# Designing a nanobody against acylphosphatase

The target is acylphosphatase from a Cloacimonadota bacterium.

Target sequence: MAVWELTVTGRVQGVGFRWFVKRLALGMEVTGWVRNMPDSSVLVLAQAQEDVLNVFVSLMRLGNSRASVAKIDISPLDDSKDYYDFEIRK

Starting nanobody, numbered sequentially like the target: QVQLVESGGGLVQAGGSLRLSCAASGSISNAKVSGWYRQAPGKQRELVAAIVSLGLTVYADSVKGRFTLSRDNAKNTVYLQMNSLKPEDTAVYYCNVFLSERYWGQGTQVTVSS

All structures and binding effects described here were computed, not measured.

## Trial 1: K32N

In CDR1 of the binder, K32 lay against target V52. The mutation replaced this long, positively charged side chain with a short, neutral amide.

Predicted binding was much weaker, and the starting design remained the reference. The variant could not be placed reliably on the target. Asparagine probably lacked the reach of lysine, whose hydrocarbon stem can cover a nonpolar neighbor, though the lost charge may also have mattered.

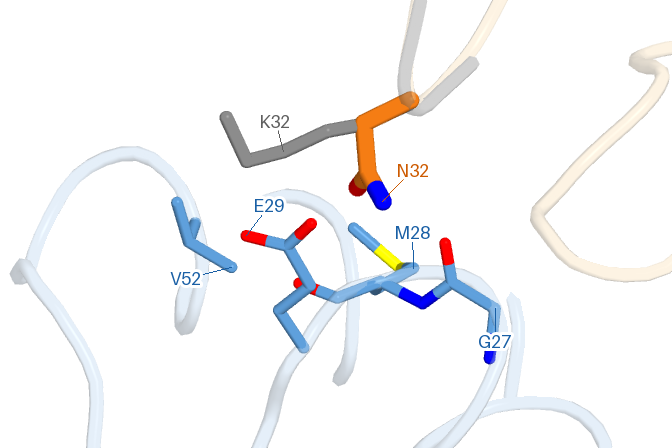
K32N overlaid on the earlier design's pose near target G27, M28, E29 and V52, with the old side chain gray, the new one orange and target residues blue. The close-ups each come from a single predicted structure, whose polar contacts are dashed; some don't hold up in repeat predictions, and the text doesn't count them.

## Trial 2: F98L

The aromatic ring of binder F98, in CDR3, contacted target D51, V52 and V55. Leucine kept the position hydrophobic while making it smaller.

The mutation was predicted to stabilize the complex, and this design became the reference. L98 retained target V52 and V55 but left D51. Elsewhere, binder K32 formed a salt bridge with target E29 and binder V33 reached target V55, while binder V52 lost touch with target L24. Leucine may have fitted the helical valines more closely, letting neighboring residues settle in.

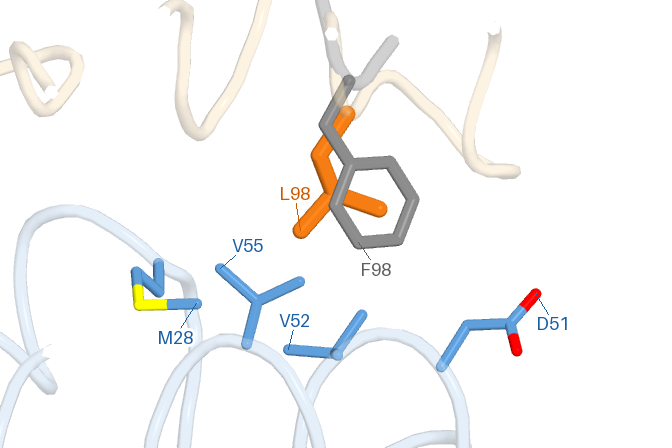
F98L with target M28, D51, V52 and V55.

## Trial 3: A50S

Binder A50, in CDR2, only grazed target L59. Serine added a hydroxyl group to this small side chain.

The variant was predicted to bind far more weakly, so alanine stayed. No dependable binding arrangement emerged. Burying a hydroxyl beside leucine without a hydrogen-bond partner could be costly, but so faint an original contact does not fully explain the size of the loss.

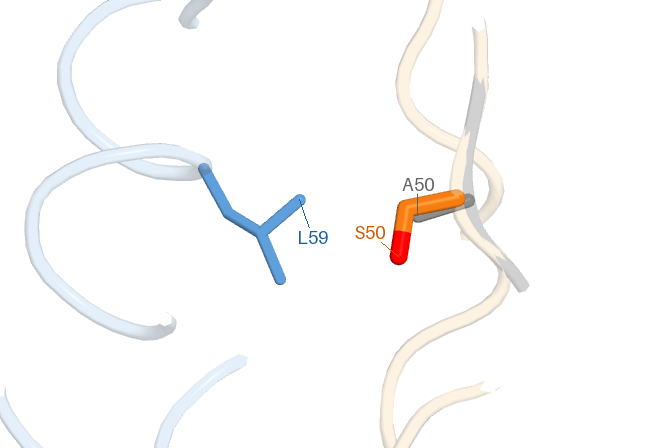
A50S overlaid on the earlier design's pose beside target L59.

## Trial 4: V52H

The binder's own V52, in CDR2, rested against target G27. Histidine introduced a larger, polar ring.

This was predicted to destabilize the complex severely, and the reference was unchanged. The model gave no trustworthy placement for the variant. Because glycine has no side chain, the binder approached the target helix closely here, and there was probably too little room for a ring.

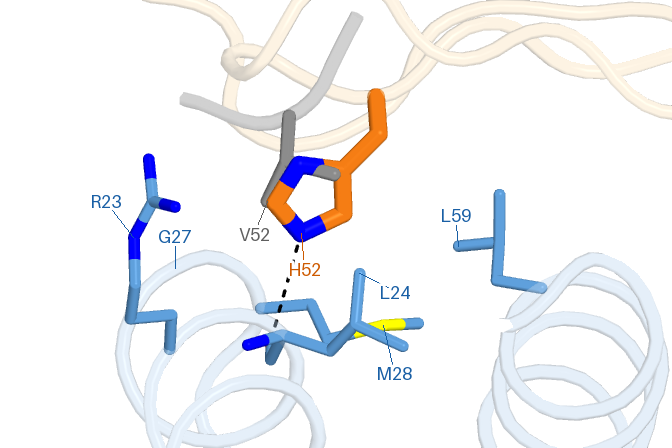
Binder V52H with target R23, L24, G27, M28 and L59.

## Trial 5: L98A

Binder L98 covered target V52 and V55. Alanine cut its side chain back to a methyl group.

Predicted binding became much weaker, and leucine was retained. How the variant would sit on the target was uncertain. A methyl group was presumably too short to cover the valines, so the earlier gain from leucine did not mean that smaller was always preferable.

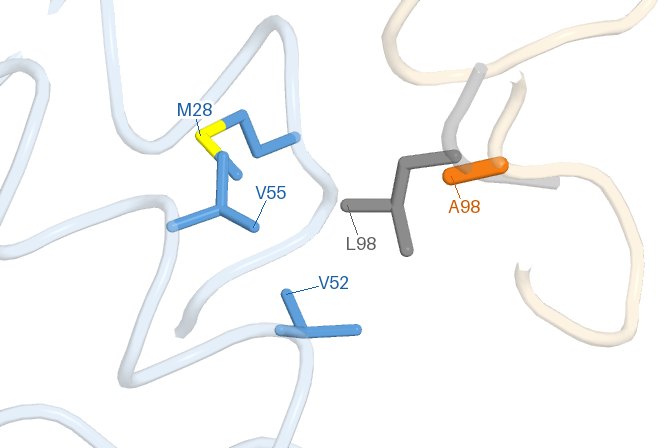
L98A with target M28, V52 and V55.

## Trial 6: L98G

Glycine next removed the binder's L98 side chain altogether, taking away the group that met target V52 and V55.

The design was predicted to bind more weakly and was set aside. G98 made no lasting contact, but neighboring binder L99 moved against target M28, V52 and V55. Glycine's flexibility may have let the loop offer a substitute leucine, which would explain a milder loss than with alanine.

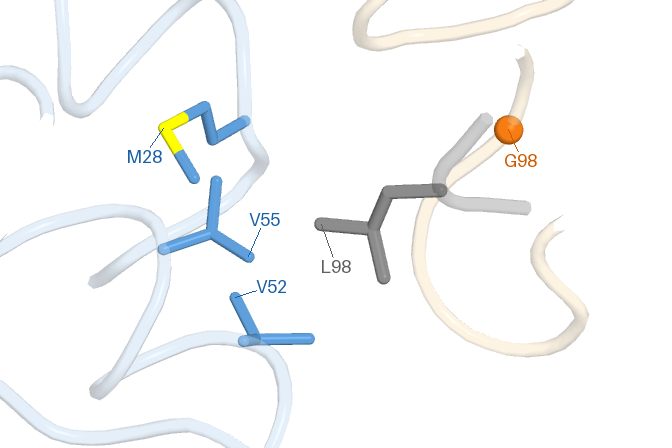
L98G with target M28, V52 and V55.

## Trial 7: S53G

In CDR2, binder S53 formed a hydrogen bond to the backbone of target G27. The mutation to glycine removed its side chain.

Predicted binding was stronger, making this the new reference. G53 only brushed target G27, and binder L54 lost its contacts with target L26 and G27. However, binder V52 gained target L24 and L59, and binder V58 also reached L59. Glycine probably let the loop settle differently, with the added hydrophobic packing outweighing the lost interactions.

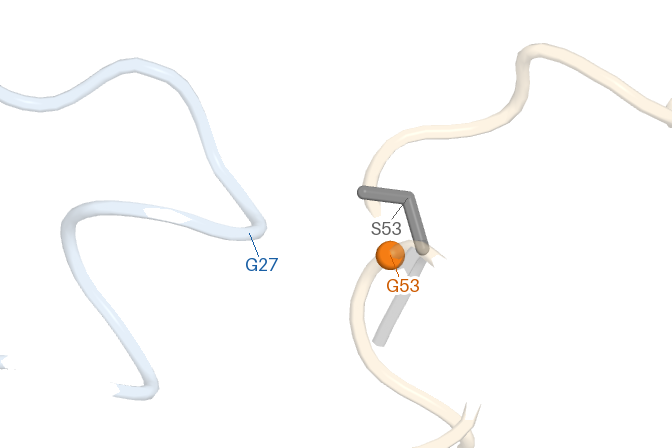
S53G beside target G27.

## Trial 8: V33I

Binder V33, in CDR1, nestled among target M28, V55 and L59. Isoleucine extended it by one carbon.

A large destabilization of the complex was predicted, so valine stayed. I33 still met target M28 and V55, but neither it nor binder V52 reached target L59. The extra bulk may have propped the surfaces apart where space was already tight.

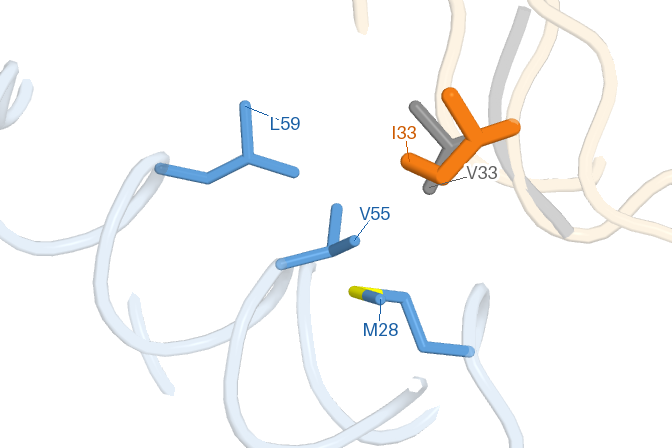
V33I with target M28, V55 and L59.

## Trial 9: L56E

Binder L56, in CDR2, lay along target R23 and L24. Glutamate put a negative charge in its place.

Predicted binding was weaker, and the mutation was not kept. E56 stayed against target R23 and formed a salt bridge with it, but lost L24. An exposed ion pair competes with water, and this one apparently did not repay the loss of hydrophobic contact.

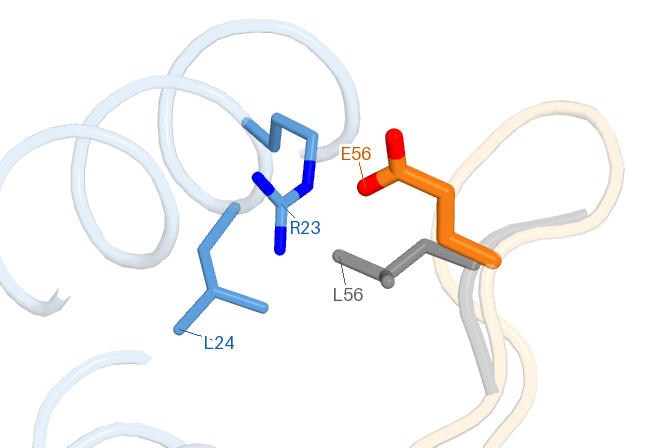
L56E with target R23 and L24.

## Trial 10: S100N

Binder S100, in CDR3, had no persistent contact with the target. Asparagine supplied a somewhat larger polar side chain.

Predicted binding was essentially unchanged, and the reference stood. N100 also stayed clear of the target, which likely explains the tolerance. Binder V52 lost its contact with target L59 at no evident cost.

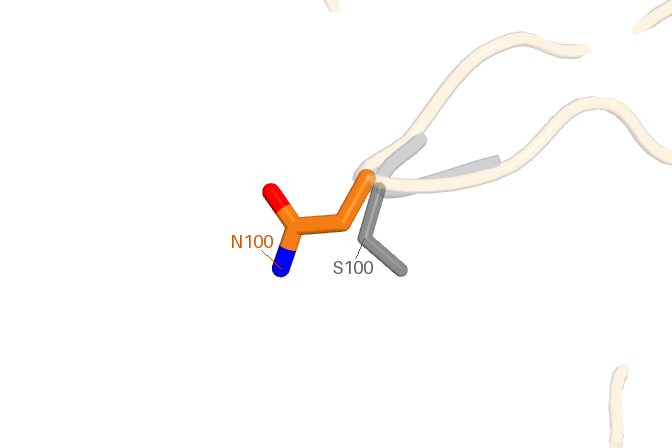
S100N, with no target residue close enough to draw.

## Trial 11: E101L

Binder E101, also in CDR3, did not consistently touch the target. Leucine exchanged its charge for a hydrophobic group.

The variant was predicted to bind about as tightly as the reference and was not adopted. L101 found no regular partner either, so its hydrophobic surface presumably had nothing on the target to bury.

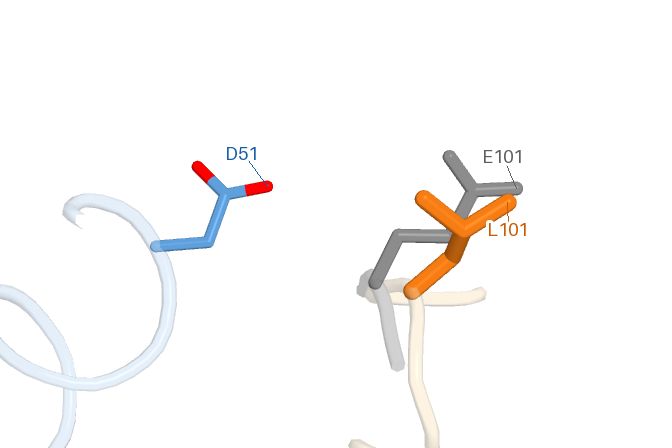
E101L near target D51.

## Trial 12: L56A

Binder L56, which contacted target R23 and L24, was shortened to alanine.

The result was far weaker predicted binding, and leucine remained. A56 barely reached target R23 and lost L24. The penalty exceeded that of glutamate, which had at least kept a hold on R23, suggesting that this position needed length as well as nonpolar character.

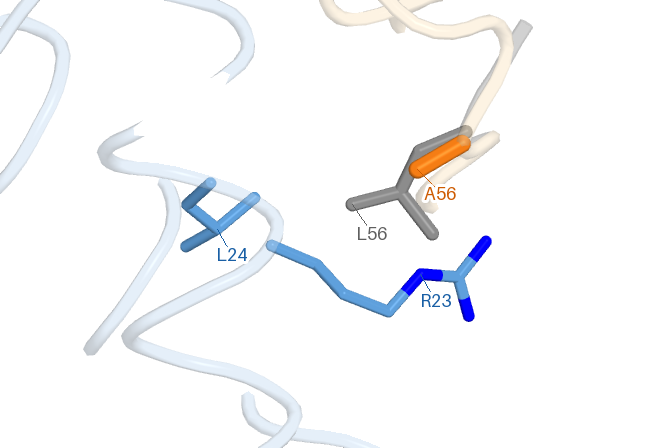
L56A with target R23 and L24.

## Trial 13: V52T

In the reference, binder V52 touched target L24, G27 and L59. Threonine preserved its branched shape but replaced a methyl group with a hydroxyl.

This design was predicted to bind more tightly and took over as the reference. T52 kept only target G27. Around it, binder A50 closed against target L59, binder L54 regained target L26, and the backbones of binder G53 and target G27 formed a hydrogen bond. The gain probably came from this reseating of CDR2, which compact threonine allowed and bulky histidine presumably could not.

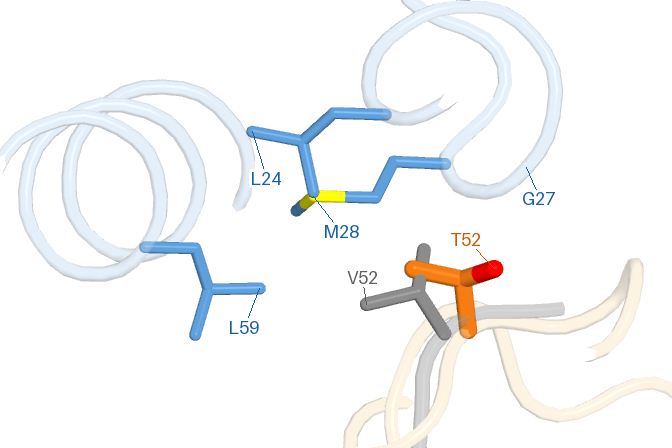
Binder V52T with target L24, G27, M28 and L59.

## Trial 14: S100N

Asparagine was tried again at binder S100, now alongside T52. The serine still had no regular target partner.

Once more the mutation was predicted to leave the complex about equally stable, and serine stayed. N100 made no sustained contact, consistent with a position outside the interface.

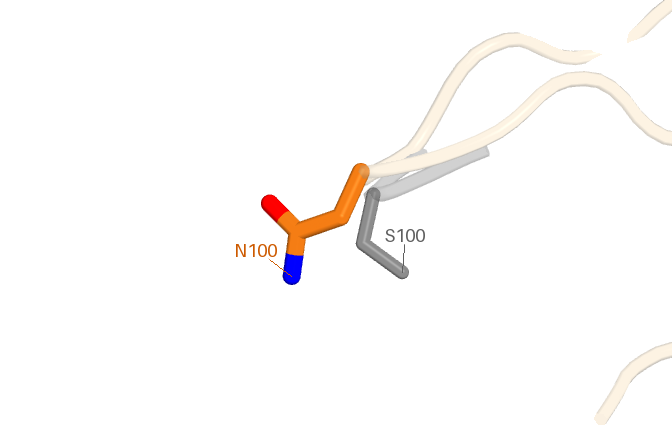
S100N in the T52 design, with no target residue near enough to show.

## Trial 15: L56I

Binder L56 now spanned target F20, R23 and L24. Isoleucine offered the same size and hydrophobicity, but branched closer to the backbone.

The exchange was predicted to destabilize the complex and was dropped. I56 held only target R23. Shape therefore seemed to matter too, with leucine's forked tip reaching F20 and L24 where its isomer did not.

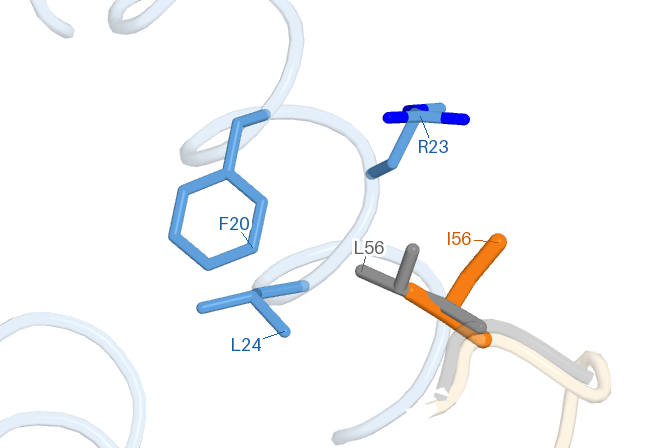
L56I with target F20, R23 and L24.

## Trial 16: E101I

Binder E101, still without a consistent target contact, was changed to isoleucine.

No appreciable change in binding was predicted, so glutamate was retained. I101 just skimmed target D51, a charged residue that probably offered little to a hydrophobic side chain.

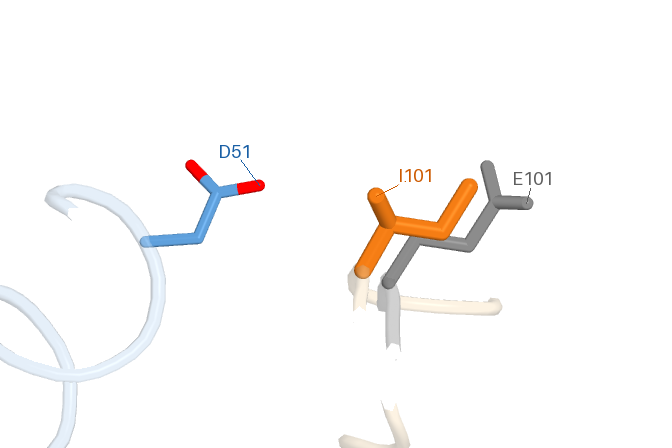
E101I near target D51.

## Trial 17: V33A

Binder V33, in contact with target M28, V55 and L59, was reduced to alanine.

Predicted binding stayed about level, and the reference kept valine. A33 only lightly touched target M28 and V55, but binder T52 gained M28, and binder L98 and R102 reached target D51. These contacts may have compensated. Together with the isoleucine result, this suggested that the position tolerated less bulk more readily than more.

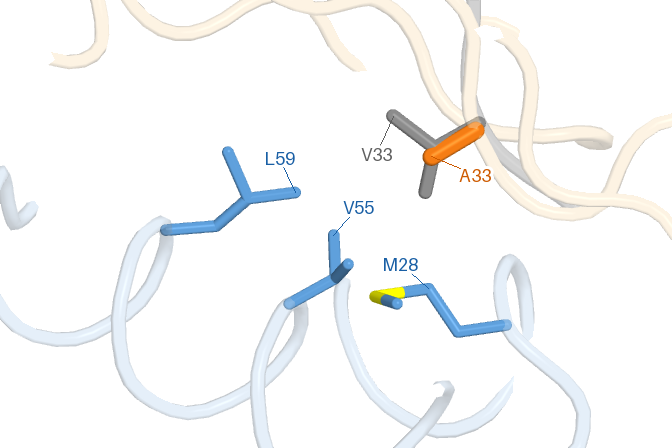
V33A with target M28, V55 and L59.

## Trial 18: L98A

Alanine again replaced binder L98, which lay against target V52 and V55, this time in the design carrying G53 and T52.

The variant was predicted to bind more weakly, and leucine stayed. A98 had no stable contact, binder K32 lost its salt bridge to target E29, and binder V33 lost target L59. Binder T52 gained target M28 and binder R102 gained target D51, apparently without making up the difference. The loss was milder than in trial 5, perhaps because the altered CDR2 held the complex together better.

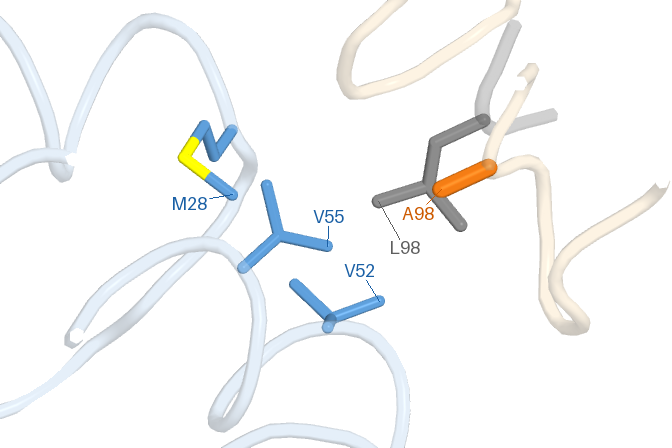
L98A in the G53 and T52 design, with target M28, V52 and V55.

## The final design and what the target wants

The best design came from trial 13 and carried F98L, S53G and V52T. It was predicted to bind far more tightly than the start, with a confidently modelled interface.

Final sequence: QVQLVESGGGLVQAGGSLRLSCAASGSISNAKVSGWYRQAPGKQRELVAAITGLGLTVYADSVKGRFTLSRDNAKNTVYLQMNSLKPEDTAVYYCNVLLSERYWGQGTQVTVSS

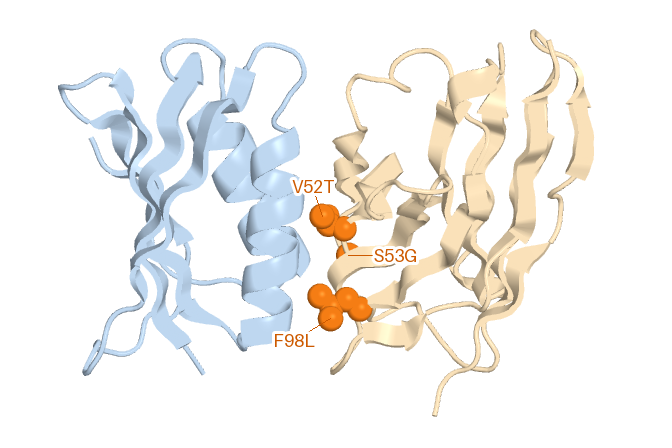
The final complex, with the target pale blue, the binder pale orange and side chains that differ from the start as orange spheres.

The predictions favor closely fitted, mostly nonpolar side chains against this largely helical surface. Leucine is preferred at binder 98, over target V52 and V55, and at binder 56, over target F20, R23 and L24. Binder 33 suits valine or alanine near target M28 and V55, and binder 50 suits alanine beside target L59. Binder L47, L54, V58 and R102 also contribute contacts, but were never varied.

Near target G27, the predictions favor compact residues: threonine at binder 52 and glycine at 53, whose backbone hydrogen-bonds to the target. Lysine is favored at binder 32, where it pairs with target E29 and lies against M28 and V52.

They argue against extra bulk at binder 33 or 52, a hydroxyl at 50, asparagine at 32, and shortening either key leucine. At binder 56, neither a salt bridge nor leucine's isomer was an adequate substitute. The mutations tried at binder 100 and 101 brought no predicted benefit.